Side-chain recognition between a minibinder and a DUF4936 family protein

The site on this DUF4936 family protein from Aquabacterium sp. poses a problem of mixed chemistry. Valine, leucine and proline side chains lie among acids, amides and backbone groups, across helices and loops. A binder has to cover the nonpolar surface while giving the polar groups partners to replace the water they lose.

The target sequence is MANHRSLFIYYRVDADKVVPAHQAVARVQHALQRSVPGLQARLMRRSDGVQAGMTTQTWMEVYEHPQGIDPVWMQLLQEQVACLPAGLLGERHCETFEDMPALEFDAPR

The starting design, a 71-residue minibinder, is GVYVFYVPAVSDLSEAEASRRAGERLRAAGYRRARVKASRNGDRWAVLVRDPSLTDEDRERVEREIEEALR

All structures and changes in binding described here come from a computational model of the interface, and none is measured. Each variant is made from the best design so far, the incumbent, and compared with it. Edited residues always belong to the binder.

The first variant combines Tyr6→His, Ala38→Phe, Arg44→Ser and Arg59→Phe, and is computed to be strongly unfavorable. In the starting design, Tyr6 on the first strand lies against the target's His65 and Gln67 and hydrogen-bonds to its Asp70, while Arg59 on the second helix bonds to the backbone of target Arg34. Ala38 and Arg44 make little or no contact. Histidine has less reach than tyrosine and phenylalanine cannot donate a hydrogen bond, but the variant finds no reliable placement, so the cause stays unresolved.

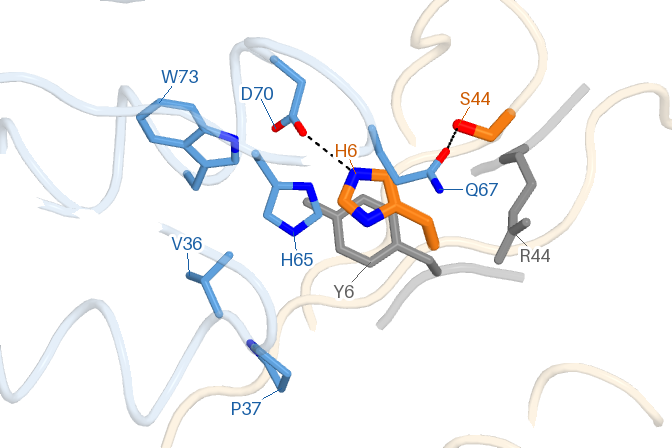
Tyr6→His and Arg44→Ser near target His65, Gln67 and Asp70, with old side chains gray, new ones orange and target residues blue. Throughout, dashed lines are the polar contacts of just the one model drawn; the text follows the consensus of the predictions, so the two can differ.

Glu15→Pro, Lys37→Gly, Asn41→Val and Arg44→Tyr together are computed to be highly unfavorable. On the second strand, Lys37 rests on target Val72 and bonds to Gln75, and glycine does neither. Asn41 bonds to target Asp70 and the backbone of Gln67, whereas valine only presses against the acid. Tyr44 gains packing on target Gln67, but the binder's Leu48 leaves Val72. Lost polar partners plausibly contribute, although proline could also disturb the first helix, away from the interface.

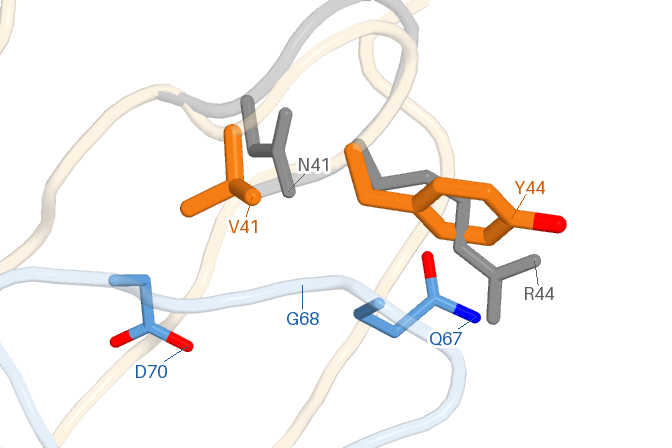
Asn41→Val and Arg44→Tyr beside target Gln67, Gly68 and Asp70.

A large unfavorable change is computed for Val4→Phe, Tyr6→Arg, Ala46→Ile and Leu48→Phe. Val4 pairs its backbone with target Ser35 and packs against Val36. On the third strand, Ala46 touches target Asp70 and Leu48 meets Val72. Enlarging these three residues at once may crowd the sheet away from the target, but no dependable arrangement emerges to show it.

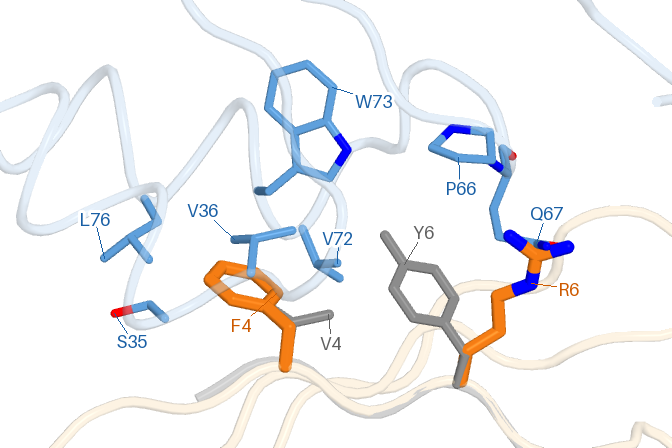
Val4→Phe and Tyr6→Arg, laid onto the incumbent's pose, near target Ser35, Val36, Gln67 and Trp73.

The pair Tyr3→Gln and Leu48→Trp is computed to be markedly unfavorable. Position 3 only grazes target Arg34 and Ser35 in either form. Trp48 still reaches target Val72, and the binder's Arg59 gains contact with Pro37, but Lys37 loses its packing on Val72, and Asn41 and Ala46 lose their contacts with Asp70. The bulky indole may shift the sheet, though its effect cannot be separated from that of Gln3.

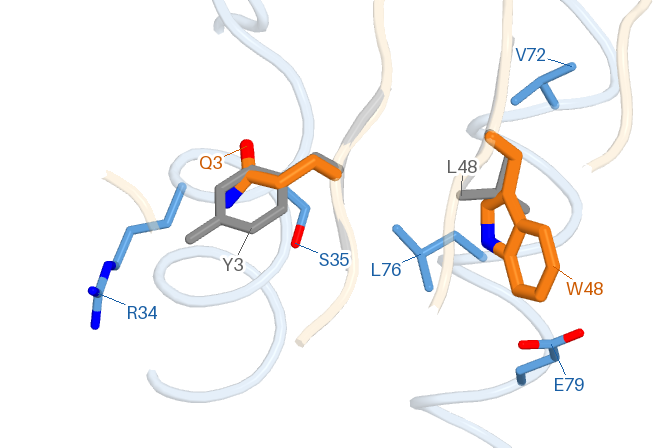
Leu48→Trp and Tyr3→Gln with target Arg34, Ser35, Val72 and Leu76.

Val4→Tyr with Leu48→Gly is also computed to be strongly unfavorable. A large ring with a polar tip replaces the compact group against target Val36, and the side chain covering target Val72 disappears. Either could spoil the nonpolar fit, but the modelled complex is too uncertain to say which does.

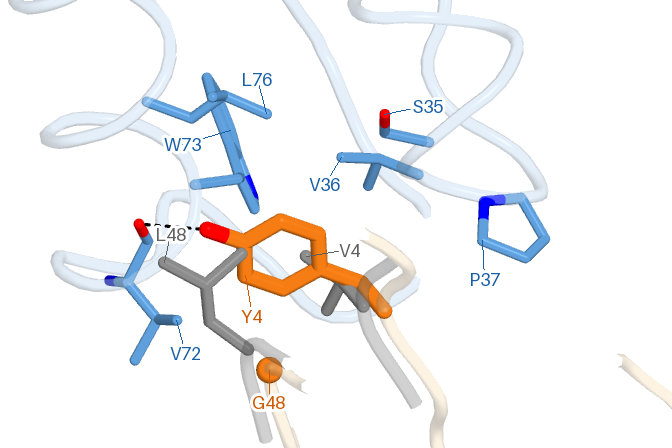
Val4→Tyr and Leu48→Gly among target Ser35, Val36, Val72 and Leu76.

Leu48→Val alone is computed to be unfavorable. Valine still touches target Val72, yet the binder's Lys37 loses its hold on Val72 and Gln75, and Ala46 parts from Asp70. Both residues are aliphatic, so the likely difference is shape: leucine's length and more distant branch may set a spacing that lets its neighbors engage.

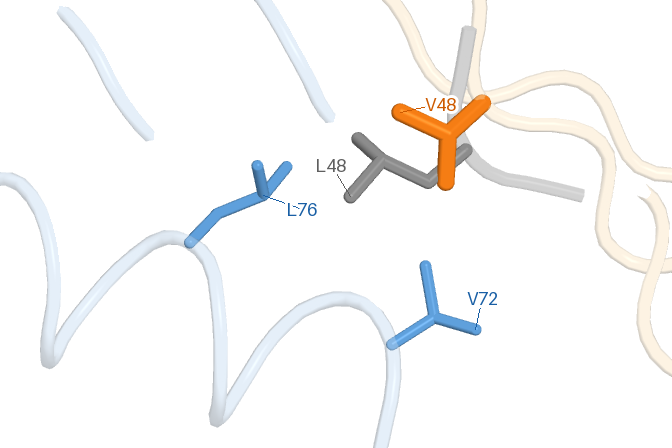
Leu48→Val beside target Val72 and Leu76.

For Val4→Leu, Ser11→Gly, Lys37→Leu and Ser39→Ala, the computed effect is unfavorable. Leu4 keeps the backbone bond to target Ser35 and extends its packing from Val36 to Val72 and Trp73. However, Leu37 makes none of lysine's contacts, and the binder's Tyr6 loses its bond to target Asp70. Positions 11 and 39 have little or no contact either way. The added nonpolar surface apparently fails to repay these losses.

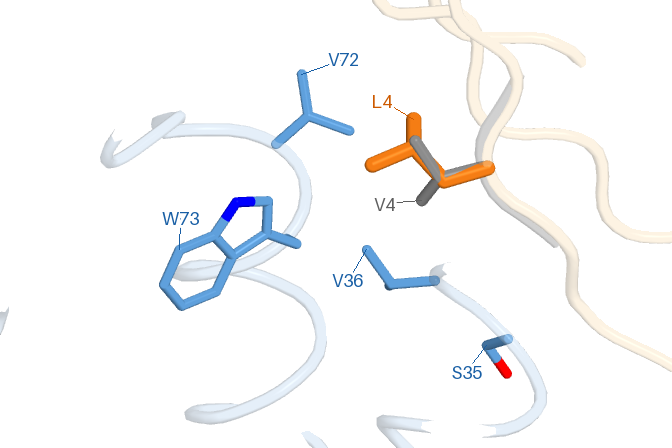
Val4→Leu among target Ser35, Val36, Val72 and Trp73.

Lys37→Arg with Gly42→Asp is computed to be favorable, and this variant becomes the incumbent. Arginine keeps the bond to target Gln75 and spreads its packing from Val72 to Pro71 and Gln75. Its broad, flat guanidinium group can lie on a surface while donating hydrogen bonds, which suits a helix that is partly nonpolar and partly polar. The binder's Arg44 also gains a bond to target Gln67. Arg37 is the more visible explanation, but Asp42, in a loop without steady target contact, may help indirectly.

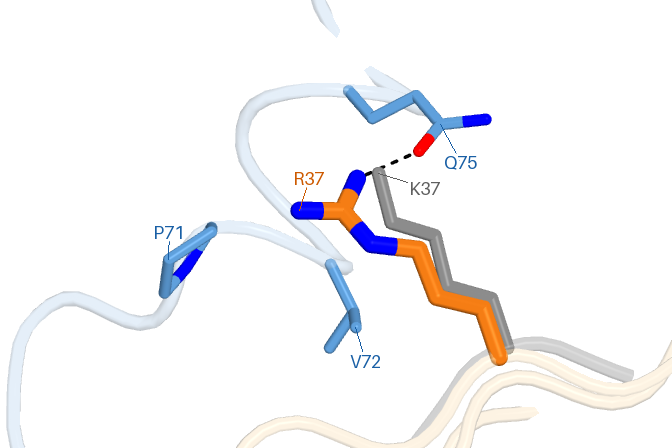
Lys37→Arg against target Pro71, Val72 and Gln75.

Arg50→Lys is computed to be neutral, and arginine stays. From the third strand, either residue forms a salt bridge with target Glu79. This suggests that a positive charge on a long arm is sufficient here, whatever the shape of its tip.

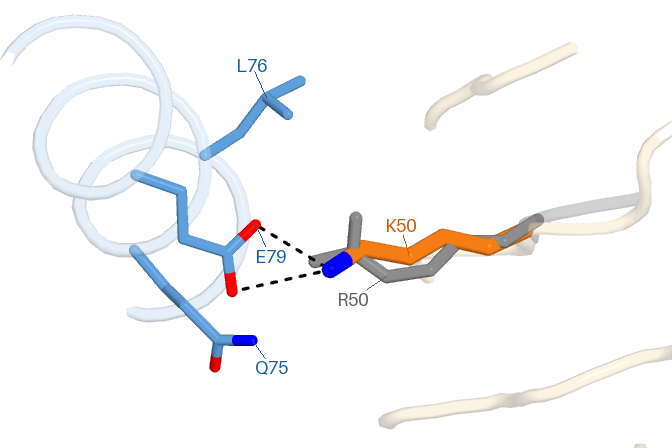
Arg50→Lys near target Gln75, Leu76 and Glu79.

The single edit Val2→Pro is computed to be favorable and is carried forward. Both residues pack on target Leu76 and make a backbone hydrogen bond to Ser35, so the contacts do not explain the gain. Proline restricts backbone rotation, and may hold the loop before the first strand in a shape suited to the target.

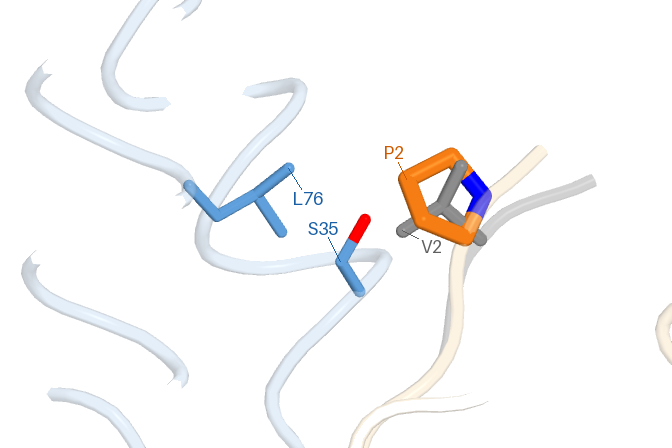
Val2→Pro with target Ser35 and Leu76.

Tyr6→Arg by itself is computed to be strongly unfavorable. The new contacts look attractive: arginine packs on and bonds to target His65 and Gln67, and forms a salt bridge with Asp70. The only contact lost elsewhere is the binder's Arg44 packing on Gln67. One inference is that the site prefers a rigid aromatic ring with a neutral donor, since a flexible, charged chain is costly to immobilize and strip of water.

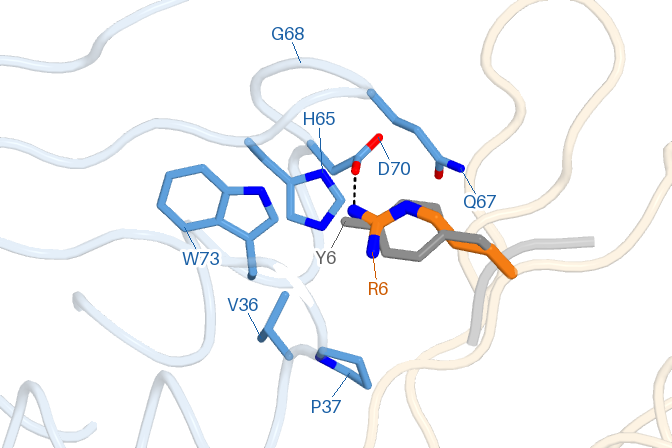
Tyr6→Arg among target His65, Gln67 and Asp70.

Arg44→Thr with Thr55→Ser is computed to make no appreciable difference, and is not kept. Threonine preserves arginine's packing on target Gln67 and adds a hydrogen bond to it, while loop position 55 remains clear of the target. A small polar residue thus seems an adequate substitute at position 44.

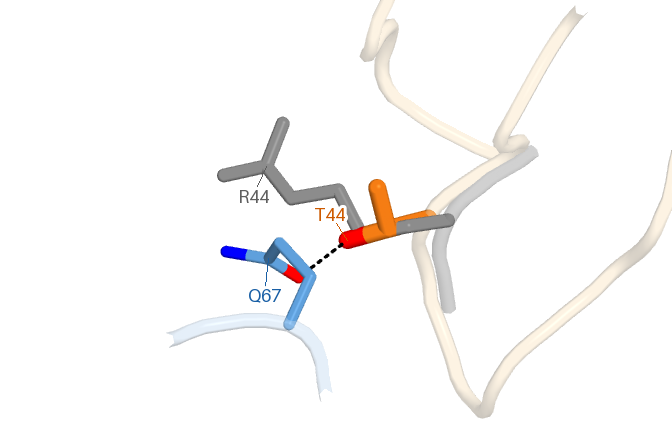
Arg44→Thr beside target Gln67.

The combination of Pro2→Ser, Arg37→Asn, Arg44→Ser and Ala46→Trp is computed to be highly unfavorable. Ser2 retains proline's contacts. Asn37 keeps the bond to target Gln75 but gives up the packing along that helix, and Ser44 falls away from Gln67. Trp46 spreads over target His65, Gln67, Asp70, Val72 and Trp73, while the binder's Tyr6 loses His65 and Asp70 and its Leu48 loses Val72. Despite new bonds from Tyr6 to target Gln67 and from Ser39 to target Asp70, the indole may displace more useful contacts than it supplies.

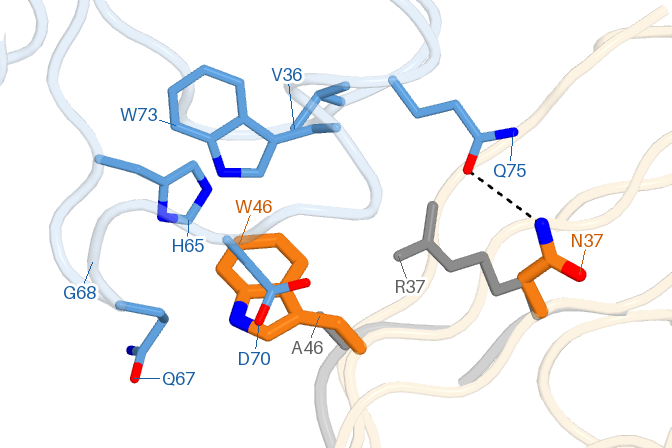
Ala46→Trp and Arg37→Asn near target His65, Asp70, Trp73 and Gln75.

A strongly unfavorable result is computed for Val4→Leu, Tyr6→Leu, Arg44→Tyr and Ser53→Glu. The incumbent's Val4 packs on target Val36 and Val72, Arg44 rests on Gln67, and Ser53 lies off the interface. Leu6 has neither the ring that meets target His65 nor the hydroxyl that bonds to Asp70. That makes it a reasonable suspect, but the variant's placement is too doubtful to trace individual effects.

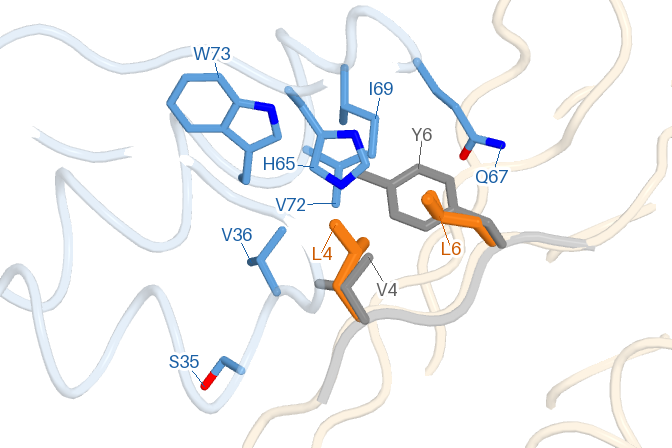
Val4→Leu and Tyr6→Leu near target Val36, His65, Gln67 and Val72.

Glu24→Arg is computed to be neutral and is set aside. Neither side chain, on the binder's first helix, makes steady contact with the target, which probably explains why even a reversal of charge passes unnoticed.

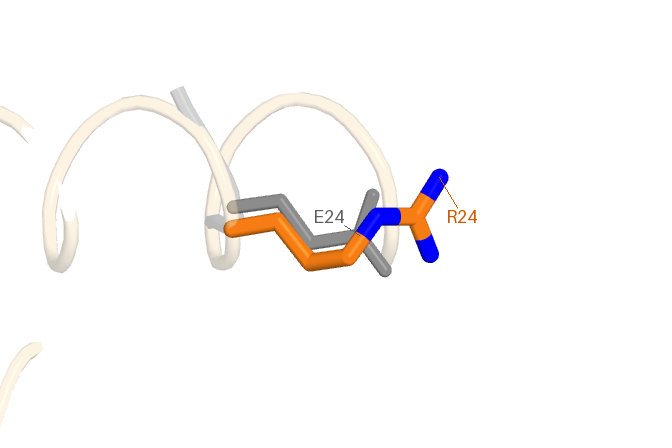
Glu24→Arg, with no target residue close enough to be drawn.

Arg37→Ile, Ser39→Tyr, Leu48→Ile and Arg50→Asn are jointly computed to be very unfavorable. All four positions face the target helix running from Pro71 to Glu79. The edits remove the donor for target Gln75 and the charge opposite Glu79, add bulk where serine only brushes Pro71 and Val72, and alter the branching against Val72. No trustworthy complex results, so their separate costs are unknown.

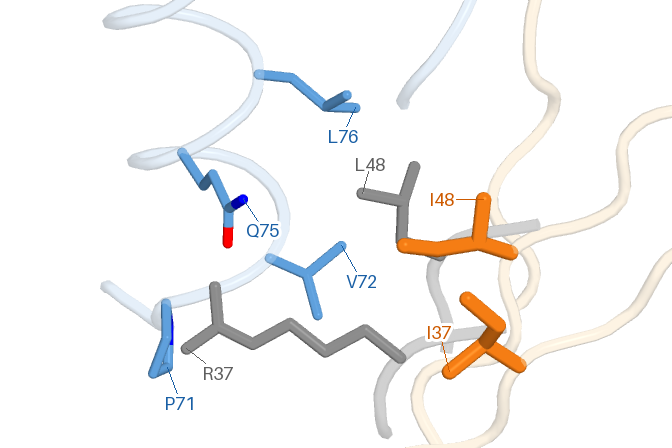
Arg37→Ile and Leu48→Ile along target Pro71, Val72, Gln75 and Leu76.

With Arg44→Thr and Pro52→Glu, computed binding is essentially unchanged, and the incumbent stands. Threonine exchanges packing on target Gln67 for a hydrogen bond, loop position 52 makes no steady contact, and the binder's Leu48 picks up target Leu76. These small adjustments bring no evident net gain.

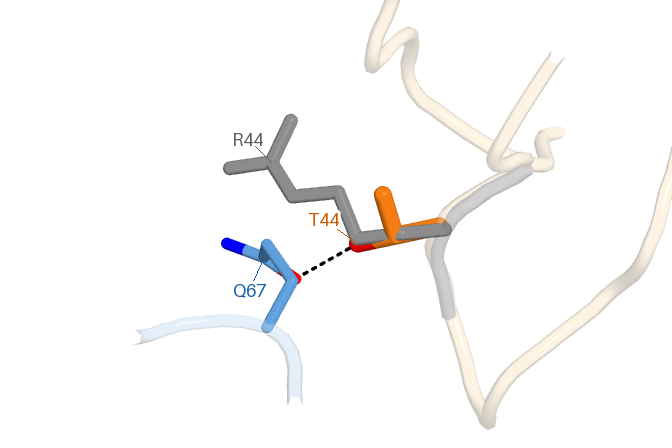
Arg44→Thr next to target Gln67.

The set Val36→Leu, Arg44→Thr, Thr55→Ser and Arg59→Lys is computed to be favorable, and all four edits enter the incumbent. Thr44 both packs on and bonds to target Gln67. Binder positions 36 and 55 stay out of contact, and Lys59 gives up arginine's bond to the backbone of target Arg34. Elsewhere, the binder's Tyr3 settles on target Ser35 and Pro37 and its Tyr6 reaches Pro37, while its Arg37 loses packing on Gln75. Since Thr44 with Ser55 is neutral on its own, the gain presumably involves Leu36, Lys59 or the combination, perhaps by reseating the first strand.

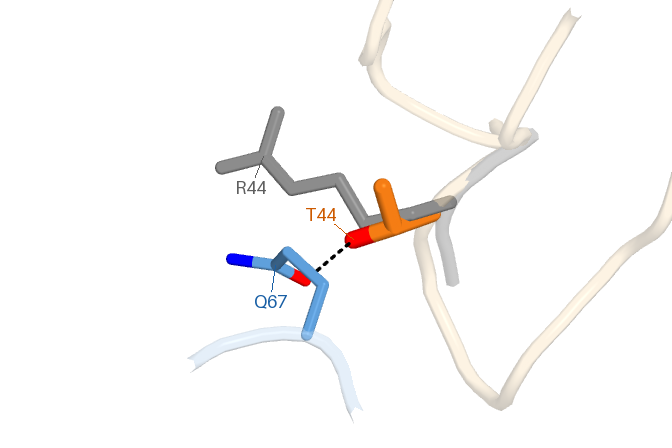
Arg44→Thr against target Gln67.

Asp42→Val with Arg50→Val is computed to be unfavorable and is discarded. Asp42 has only a glancing contact with target Ala2, which valine loses. Val50 has neither the charge nor the reach to keep the salt bridge with target Glu79. Given that lysine keeps this bridge and is tolerated, its loss is the likelier cause, although the loop edit may share the cost.

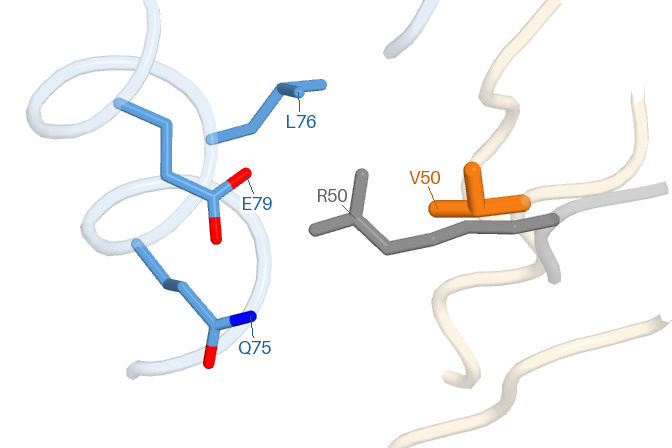
Arg50→Val near target Gln75, Leu76 and Glu79.

The best design overall carries Val2→Pro, Val36→Leu, Lys37→Arg, Gly42→Asp, Arg44→Thr, Thr55→Ser and Arg59→Lys. It is computed to be far more favorable than the starting design, and its interface is predicted with confidence.

Its sequence is GPYVFYVPAVSDLSEAEASRRAGERLRAAGYRRARLRASRNDDTWAVLVRDPSLSDEDKERVEREIEEALR

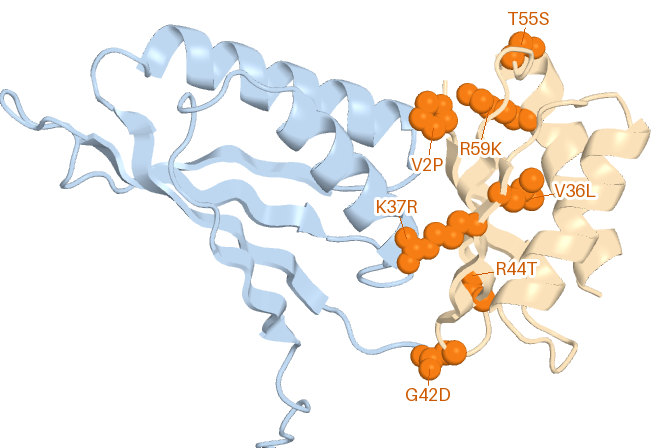
The final complex, with the target pale blue, the binder pale orange and side chains that differ from the start shown as orange spheres.

The predictions favor a binder whose sheet pairs its edge with target Ser35 and covers Val72 and Leu76 with aliphatic groups of moderate size. These are proline at position 2, valine at 4 and leucine at 48, with Tyr3 resting on target Ser35 and Pro37. At position 6 they favor tyrosine, its ring against target His65 and Gln67 and its hydroxyl available to Asp70. Around these, position 37 suits a long donor such as arginine, which lies on target Pro71 and Val72 and reaches Gln75. Position 50 suits either arginine or lysine opposite target Glu79, while Asn41 and a threonine or arginine at 44 attend to target Gln67.

The clearest things to avoid, each tested alone, are arginine at position 6 and shortening Leu48 to valine. Combined edits also argue, less directly, against large rings at 4, 46 and 48 and against removing the polar tips at 37, 41 and 50. In these models, an added contact is worth little when neighboring side chains lose their partners.